Design review of a minibinder against YhfK

A phenylalanine carried on a helix is the most distinctive residue of this site on YhfK, a putative bacterial sugar epimerase. Around it lie a glycine-rich loop, a strand and several charged side chains. All effects on binding described here are estimated from modeled structures, and neither has been checked by experiment.

Target sequence: MNISVIGAHGSIARSLTHLLKKQGHEVRGLVRKESQFDDVRSDGAEPVLCDIESVGPEDLDTALAKSDVVVFAAGAGPGSGVERKHSVDRDGAIKSVDSAVRIGADRFLIISSMGADSPPSDDDSFSVYLRAKAAADDAARSAKIASTIIRPGKLTDEEPTGRVRASSSVERGEIPRRDVAAVLADLIDGNKGREQTFELISGTTPIPEALQAS

Starting binder sequence: SAEEERLLDIIDYLEEAAEQAEKLPQESRNGMIAYSRKNMKRPGIKPENRRRLEAIVAKMQRVNAEDDAAAQ

Co-folded model of the target and the binder:
């Protein structure tokens, strides 16, 4: 399949690209800086210069053209200011799913967060982050495209285990970034969870088995 | 309690960012320092949670100092 990854220089996205290439897919990696191109190529993807924050709809449609699958893995990060959470995490995701619909992609996947179902109303960094993710999730669910929403718990840089707990609701927990990538790769390659939202933490069930529920 | 669960969520969020501290702009690290210090002042905060917030501040300050040295 032709798969486009938005935010392809992020830690999860780089691991995902390696896995998708091993599965025999063709991958484009959208990044905001040419300095990131070599890393994207080393992961096995074709780099595309595209700043999701500033791009217009026609240029985004060109960047994503002929994609079967679009993955939104961009984020301004927990330490970013309010403006960037709005422009990247919220608006960037909305632009991305809208473009996926316009170009006729088969499915859209997004990395969200646990807590996005009931985001706090406060003005602090965490509350703004969760509201941006909630708005992105709502747009993906409302779009006329099969959308998969992954809501991981606390992300870590620990070694992947290949074992998760995935359900509509799970307890507080953490998950290695590389296991989130493995979950996304399995959903894409197995054509699973096309219109589902999963909360996701480390667990005891192998990823392919954990993702067959429903 | 609901207030303690909220604090744990905030600490998780900040620790997640702190693992990637070097990739953040200094302005973002400064915002996280301020946010961590604000949360340290919560009434009844458990010592273990205060220590987690202190570690986040120390990490961000160390990365800021490394950036400042590299800019020389």
């Amino acid at each position: 399949m032709n798969i486009s990854v938005i935010g392809a220089h992020g830690s999860i996205a780089r691991s995902l690209t390696h896995l998708l290439k091993k599965q025999g897919h063709e991958v484009r990696g959208l990044v905001r800086k040419e300095s990131q191109f070599d890393d994207v190529r080393s992961d096995g993807a074709e780099p595309v210069l595209c700043d999701i924050e500033s791009v217009g709809p026609e240029d985004l449609d060109t960047a994503l053209a002929k994609s079967d699958v679009v993955v939104f893995a961009a984020g301004a990060g927990p330490g970013s200011g309010v403006e960037r959470k709005h422009s990247v995490d919220r608006d960037g995701a909305i632009k991305s799913v809208d473009s996926a619909v316009r170009i006729g992609a088969d499915r859209f996947l997004i990395i969200s967060s646990m807590g996005a179902d009931s985001p706090p109303s406060d003005d602090d960094s965490f509350s703004v982050y969760l509201r941006a993710k909630a708005a992105a999730d709502d747009a993906a669910r409302s779009a006329k495209i099969a959308s998969t929403i992954i809501r991981p718990g606390k992300l870590t840089d620990e070694e992947p285990t290949g074992r998760v707990r995935a359900s509509s609701s799970v307890e507080r927990g953490e998950i290695p970034r590389r296991d989130v990538a493995a979950v996304l790769a399995d959903l894409i390659d197995g054509n699973k969870g096309r219109e589902q939202t999963f909360e996701l933490i480390s667990g005891t069930t192998p990823i392919p088995e954990a993702l067959q529920a429903s | 309690s609901a207030e303690e669960e909220r604090l744990l969520d905030i600490i998780d969020y900040l620790e997640e960012a702190a693992e990637q501290a070097e990739k953040l702009p200094q302005e973002s690290r400064n915002g996280m320092i301020a946010y961590s210090r604000k949360n340290m002042k919560r009434p009844g905060i458990k010592p273990e949670n205060r220590r987690r917030l202190e570690a986040i501040v120390a990490k961000m300050q160390r990365v800021n100092a490394e950036d400042d040295a590299a800019a020389q």

The binder has 72 residues, so every residue numbered higher belongs to the target. Binder helix 1 runs from the target's R172 and that phenylalanine, F126, past P78 and L155 to D157 and R177. Helix 2 adds contacts around G79 and D124. The starting design serves as the first lead.

Round 1. Where D9M is made in helix 1, the binder's predicted affinity climbs. The aspartate lies against target F126 and forms a salt bridge with R172. Methionine gives up that bridge, keeps F126 and reaches M114, while binder L8, E16 and L24 gain contacts and some backbone hydrogen bonds drop out. Covering the nonpolar patch probably outweighs the lost charge pair. This variant becomes the current lead.

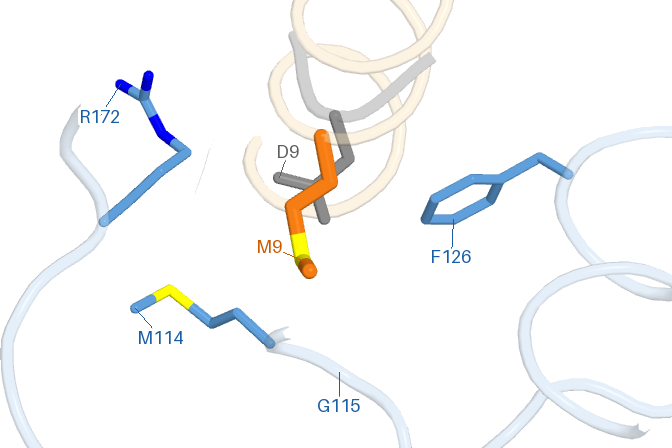
D9M beside target M114, G115, F126 and R172, with the old side chain gray, the new one orange and target residues blue. The close-ups each come from a single predicted structure, whose polar contacts are dashed; a bond that most other predictions lack is treated as absent in the text.

Round 2. A substitution is made in helix 1: A17Q. The outcome for modeled binding is a decline. Alanine sits against target P78, which glutamine only grazes, and binder Y13 and E16 also lose their hold on that proline, although Q20 now reaches it. The longer side chain seems to disturb a close fit against the loop, and A17 stays.

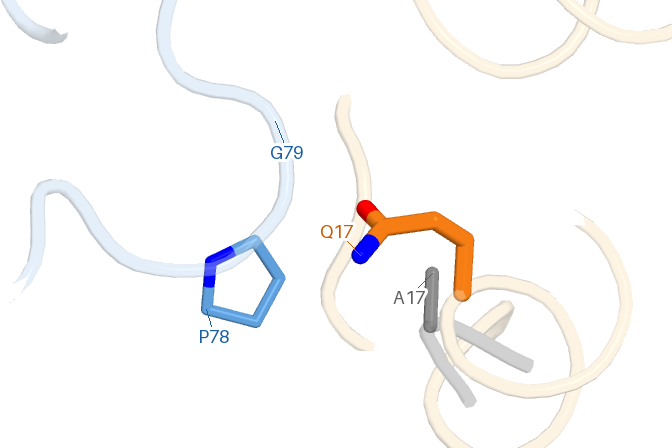
A17Q beside target P78 and G79.

Round 3. When it comes to L24I, in the loop after helix 1, predicted binding stays about where it was. Both isomers rest against target G79, and the loss of the hydrogen bond from binder Q20 to D157 has no evident cost. The current lead keeps L24.

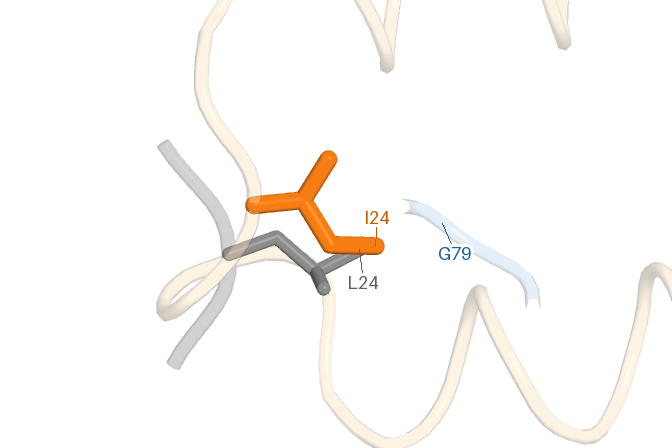
L24I beside target G79.

Round 4. Following Y13L, in the middle of helix 1, the target is expected to be bound less well than by the current lead. Tyrosine nestles among target P78, S125, F126 and Y129, with hydrogen bonds to K85, S125 and the P78 backbone. Leucine keeps most of the nonpolar neighbors and adds L130, but it makes none of those bonds, and binder M9 and I10 come away from F126. It may fill this pocket less well than a ring does, and it is not kept.

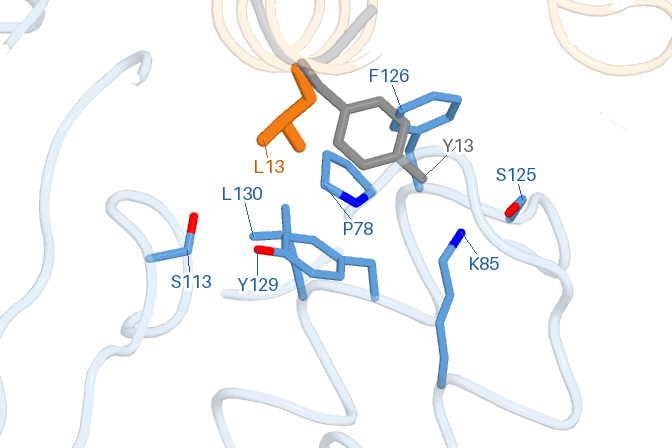
Y13L among target P78, K85, S125, F126, Y129 and L130.

Round 5. Where L8K is made in helix 1, predicted affinity falls steeply. Leucine leans on target R172, whereas the lysine variant cannot be placed reliably on the target, leaving no new contacts to read. Repulsion between positive charges is one possible cause. L8 stays.

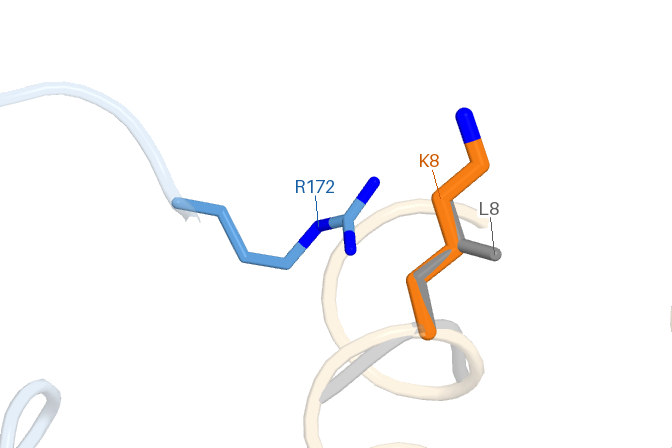
L8K beside target R172, with the variant laid onto the earlier design's pose.

Round 6. The opposite charge is placed at the same position: L8E. The computed outcome is a large decline. Glutamate could in principle pair with target R172, which leucine contacts, yet this variant also lacks a dependable bound structure. Repulsion cannot explain both results, so losing a nonpolar side chain is the likelier common cause. L8 again stays.

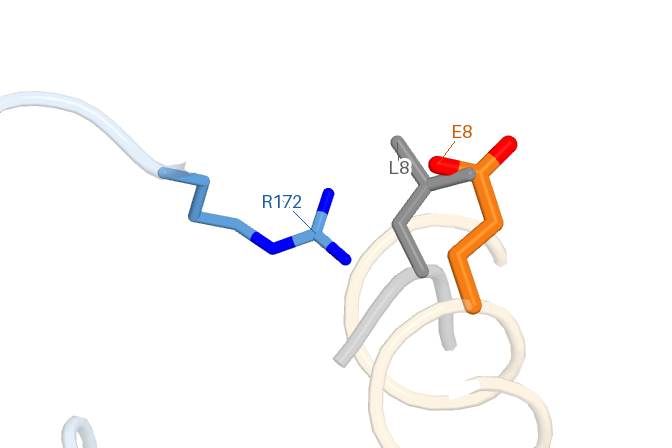
L8E beside target R172.

Round 7. With L8W, modeled binding gets worse. Tryptophan keeps leucine's contact with target R172, but binder E5 loses its salt bridge there and M9 leaves M114, while R6 gains polar contacts with D124 and S127. The bulky ring may shift this end of the helix. The current lead is unchanged.

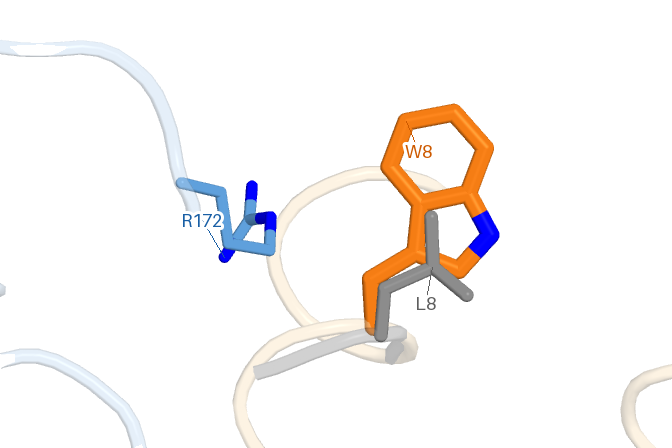
L8W beside target R172.

Round 8. Following Q20F, late in helix 1, the target is predicted to be bound about as well as by the current lead. Glutamine's hydrogen bond to target D157 gives way to a ring lying against R177. The exchange appears roughly even, and Q20 is retained.

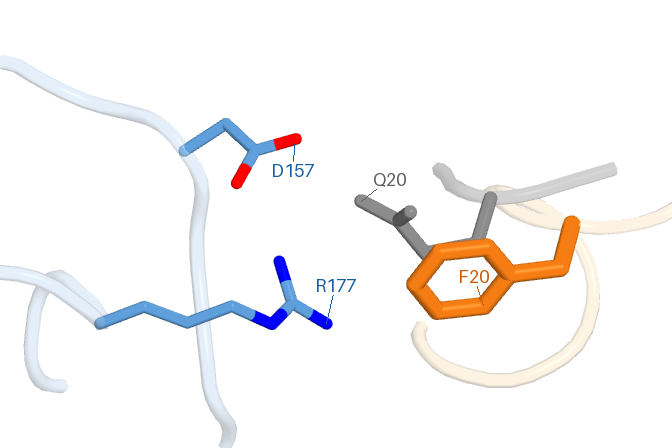
Q20F beside target D157 and R177.

Round 9. Where E16D is made in helix 1, computed affinity drops sharply. Glutamate touches target P78 and L155 and hydrogen bonds to the L155 backbone. Aspartate, one carbon shorter, keeps P78 but lets go of L155 and forms a salt bridge with R177, while binder Q20 loses its bond to D157. The new charge pair is apparently a poor replacement for a hold on the strand, and the substitution is dropped.

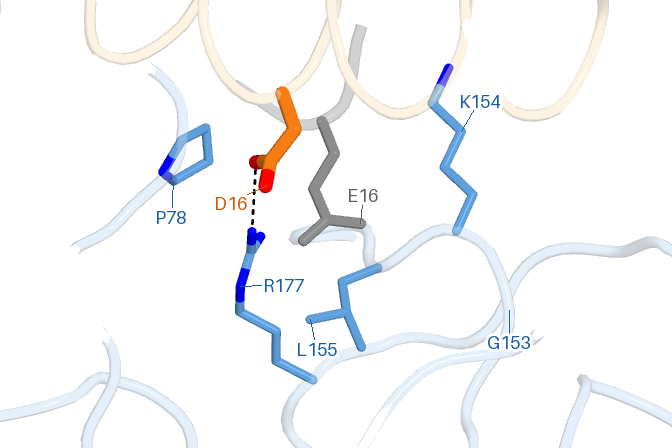
E16D among target P78, G153, K154, L155 and R177.

Round 10. A substitution shortens the amide at position 20: Q20N. The outcome for predicted binding is essentially no change. Asparagine loses the hydrogen bond to target D157 and only brushes R177. Together with rounds 3 and 8, this suggests the bond is dispensable. The current lead keeps Q20.

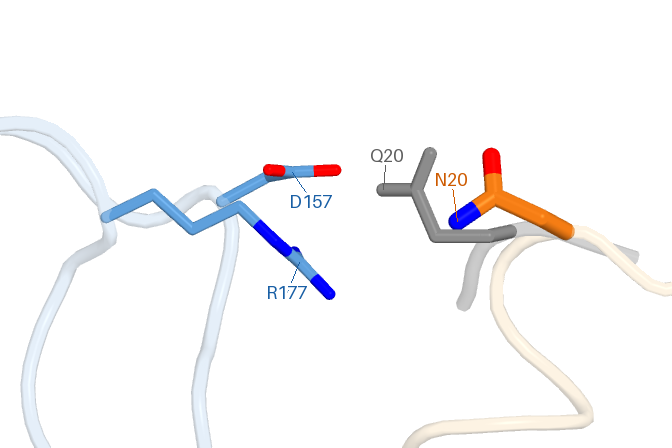
Q20N beside target D157 and R177.

Round 11. When it comes to Y13T, modeled binding gets much worse. No trustworthy bound arrangement emerges. The small, branched threonine probably cannot span the space that tyrosine occupies between target P78, F126 and Y129, even though it also carries a hydroxyl. It is not carried forward.

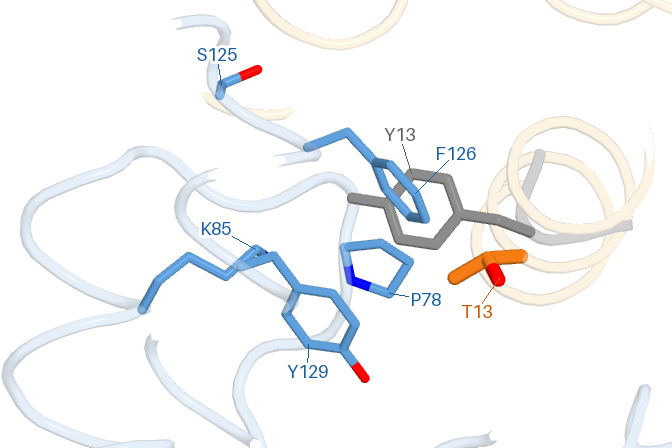
Y13T among target P78, K85, S125, F126 and Y129.

Round 12. Following Y13W, the target is expected to be bound far better than by the current lead. Tryptophan makes none of tyrosine's hydrogen bonds but presses against target P78, K85, S125, F126 and Y129, which suggests that broad aromatic surface matters most here. Binder D12, E16 and E19 gain polar contacts with K154, R177 and D157, respectively, while E5 and L8 leave R172 and M9 leaves M114. Y13W joins D9M in the current lead.

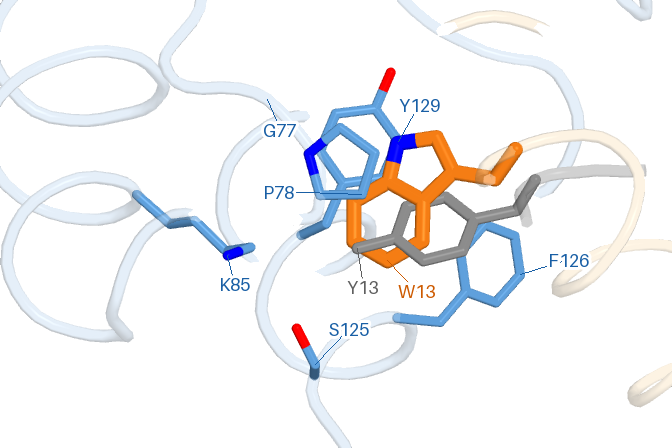
Y13W among target G77, P78, K85, S125, F126 and Y129.

Round 13. Where W13V is made, predicted affinity plunges, and the position of the binder on the target becomes uncertain. Valine presumably leaves empty much of the pocket that tryptophan fills between target P78 and F126. As with leucine, being nonpolar does not seem to be enough. W13 stays.

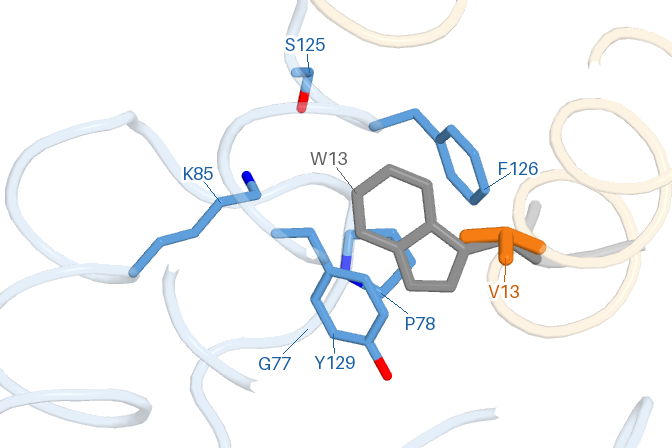
W13V among target G77, P78, K85, S125, F126 and Y129.

Round 14. A substitution is made in helix 2: E27L. The computed outcome is no appreciable change. Either side chain only skims target G79, so charge probably matters little at this edge of the interface. E27 is retained.

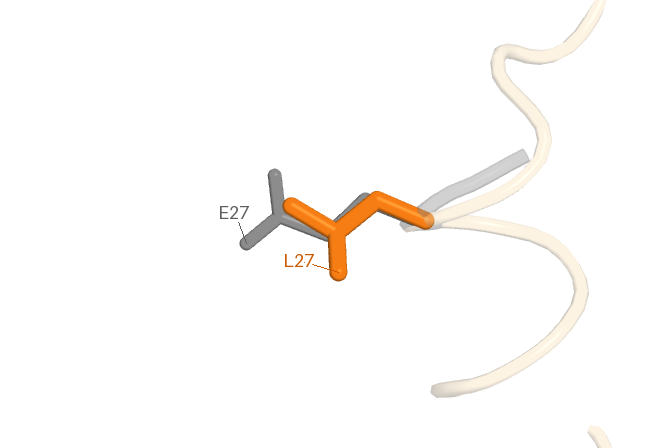
E27L, with no target residue close enough to be drawn.

Round 15. With M9R, predicted binding gets far worse. Arginine still meets target F126, as methionine does, and the salt bridge from binder K38 to D124 disappears. The contacts alone hardly explain so large a drop, but a positive charge beside a nonpolar patch and near target R172 is plausibly costly. M9 stays.

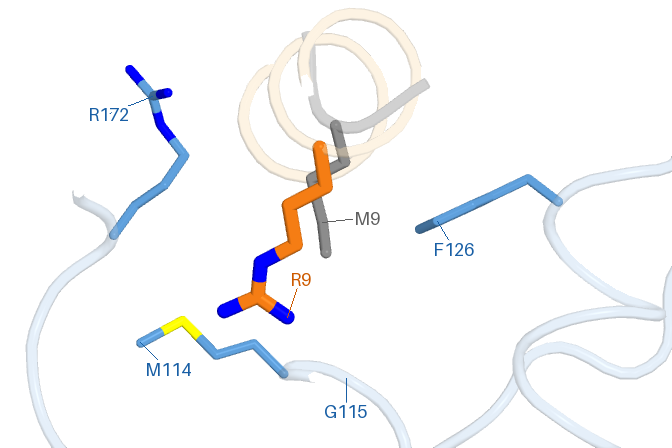
M9R beside target M114, G115, F126 and R172.

Round 16. Following E16S, the target is predicted to be bound better than by the current lead. Serine preserves glutamate's contact with target L155, the hydrogen bond to that residue's backbone and the backbone hydrogen bond to R177. Binder L8 settles against R172 and E15 against K154, while D12 loses its salt bridge to K154. These shifts give no clear explanation, though serine may hold the strand without the cost of partly burying a charge. E16S is carried forward.

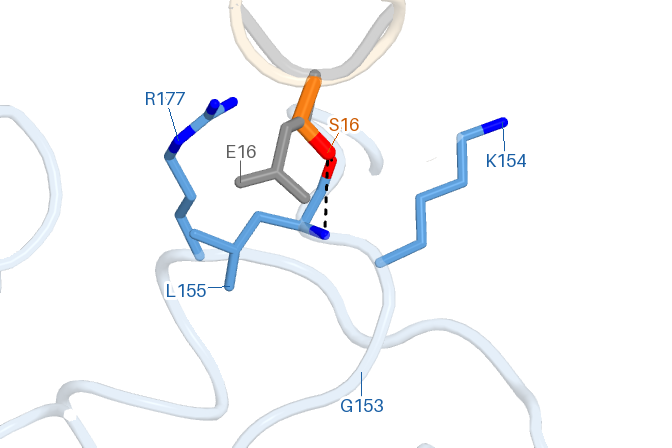
E16S beside target G153, K154, L155 and R177.

Round 17. Where R6K is made, early in helix 1, modeled affinity is roughly preserved. Lysine keeps arginine's salt bridge with target D122 and trades contact with P120 for contact with D124 and a hydrogen bond to S127. Either positive side chain seems to suit this acidic loop, and R6 remains.

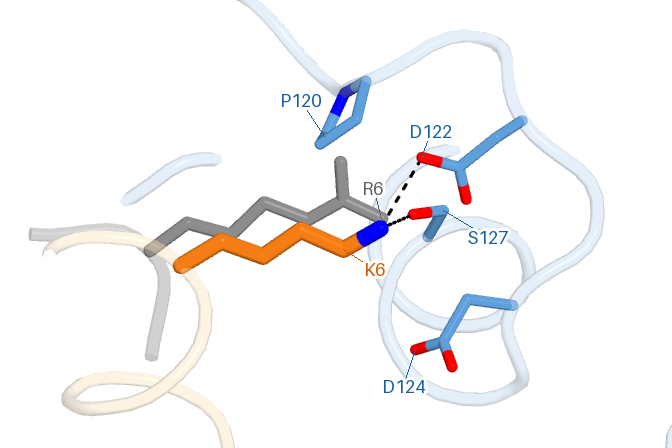
R6K beside target P120, D122, D124 and S127.

Round 18. A substitution is made at position 8: L8Y. The outcome for predicted binding is little or no change. Tyrosine lies against target R172 as leucine does, perhaps supplying uncharged surface without tryptophan's bulk, although tryptophan was tried on an earlier lead. L8 is retained.

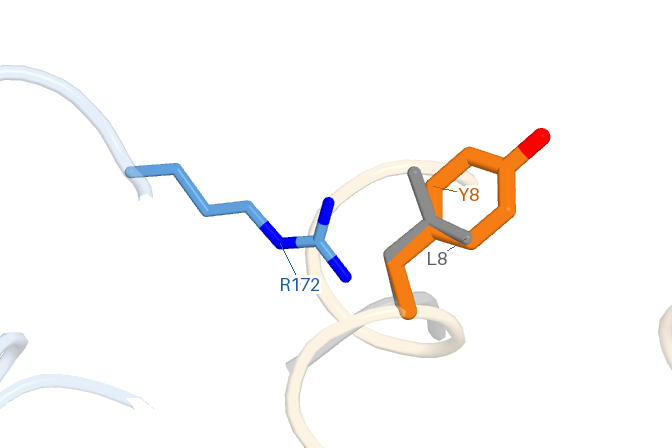
L8Y beside target R172.

The best design overall carries D9M, Y13W and E16S. It is predicted to bind far better than the start, and its interface is modeled with confidence.

Its sequence: SAEEERLLMIIDWLESAAEQAEKLPQESRNGMIAYSRKNMKRPGIKPENRRRLEAIVAKMQRVNAEDDAAAQ

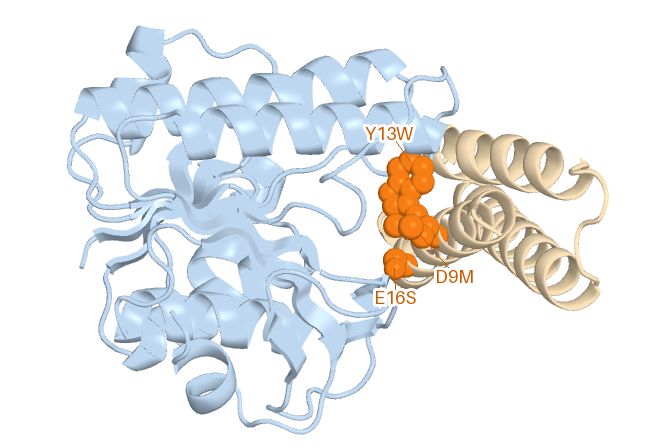
The whole final complex, with the target pale blue, the binder pale orange and the side chains changed by D9M, Y13W and E16S as orange spheres.

The predictions favor an interface carried by binder positions 9, 13 and 16, along one face of helix 1. Position 13 calls for a large aromatic ring between target P78 and F126: tryptophan ranks well above tyrosine, leucine ranks below it, and threonine and valine fare very poorly. Position 9 does better with methionine beside M114 and F126 than with aspartate or arginine. Position 16 favors a side chain that hydrogen bonds to the L155 backbone, with serine ahead of glutamate and aspartate best avoided.

Around this core, the models favor a small alanine over glutamine at position 17, against P78, and leucine or tyrosine at position 8, against R172. Positions 6, 20, 24 and 27 tolerate the substitutions tried without a predicted gain. The changes most worth avoiding are a small side chain at 13, aspartate at 16, arginine at 9 and a charge of either sign at 8.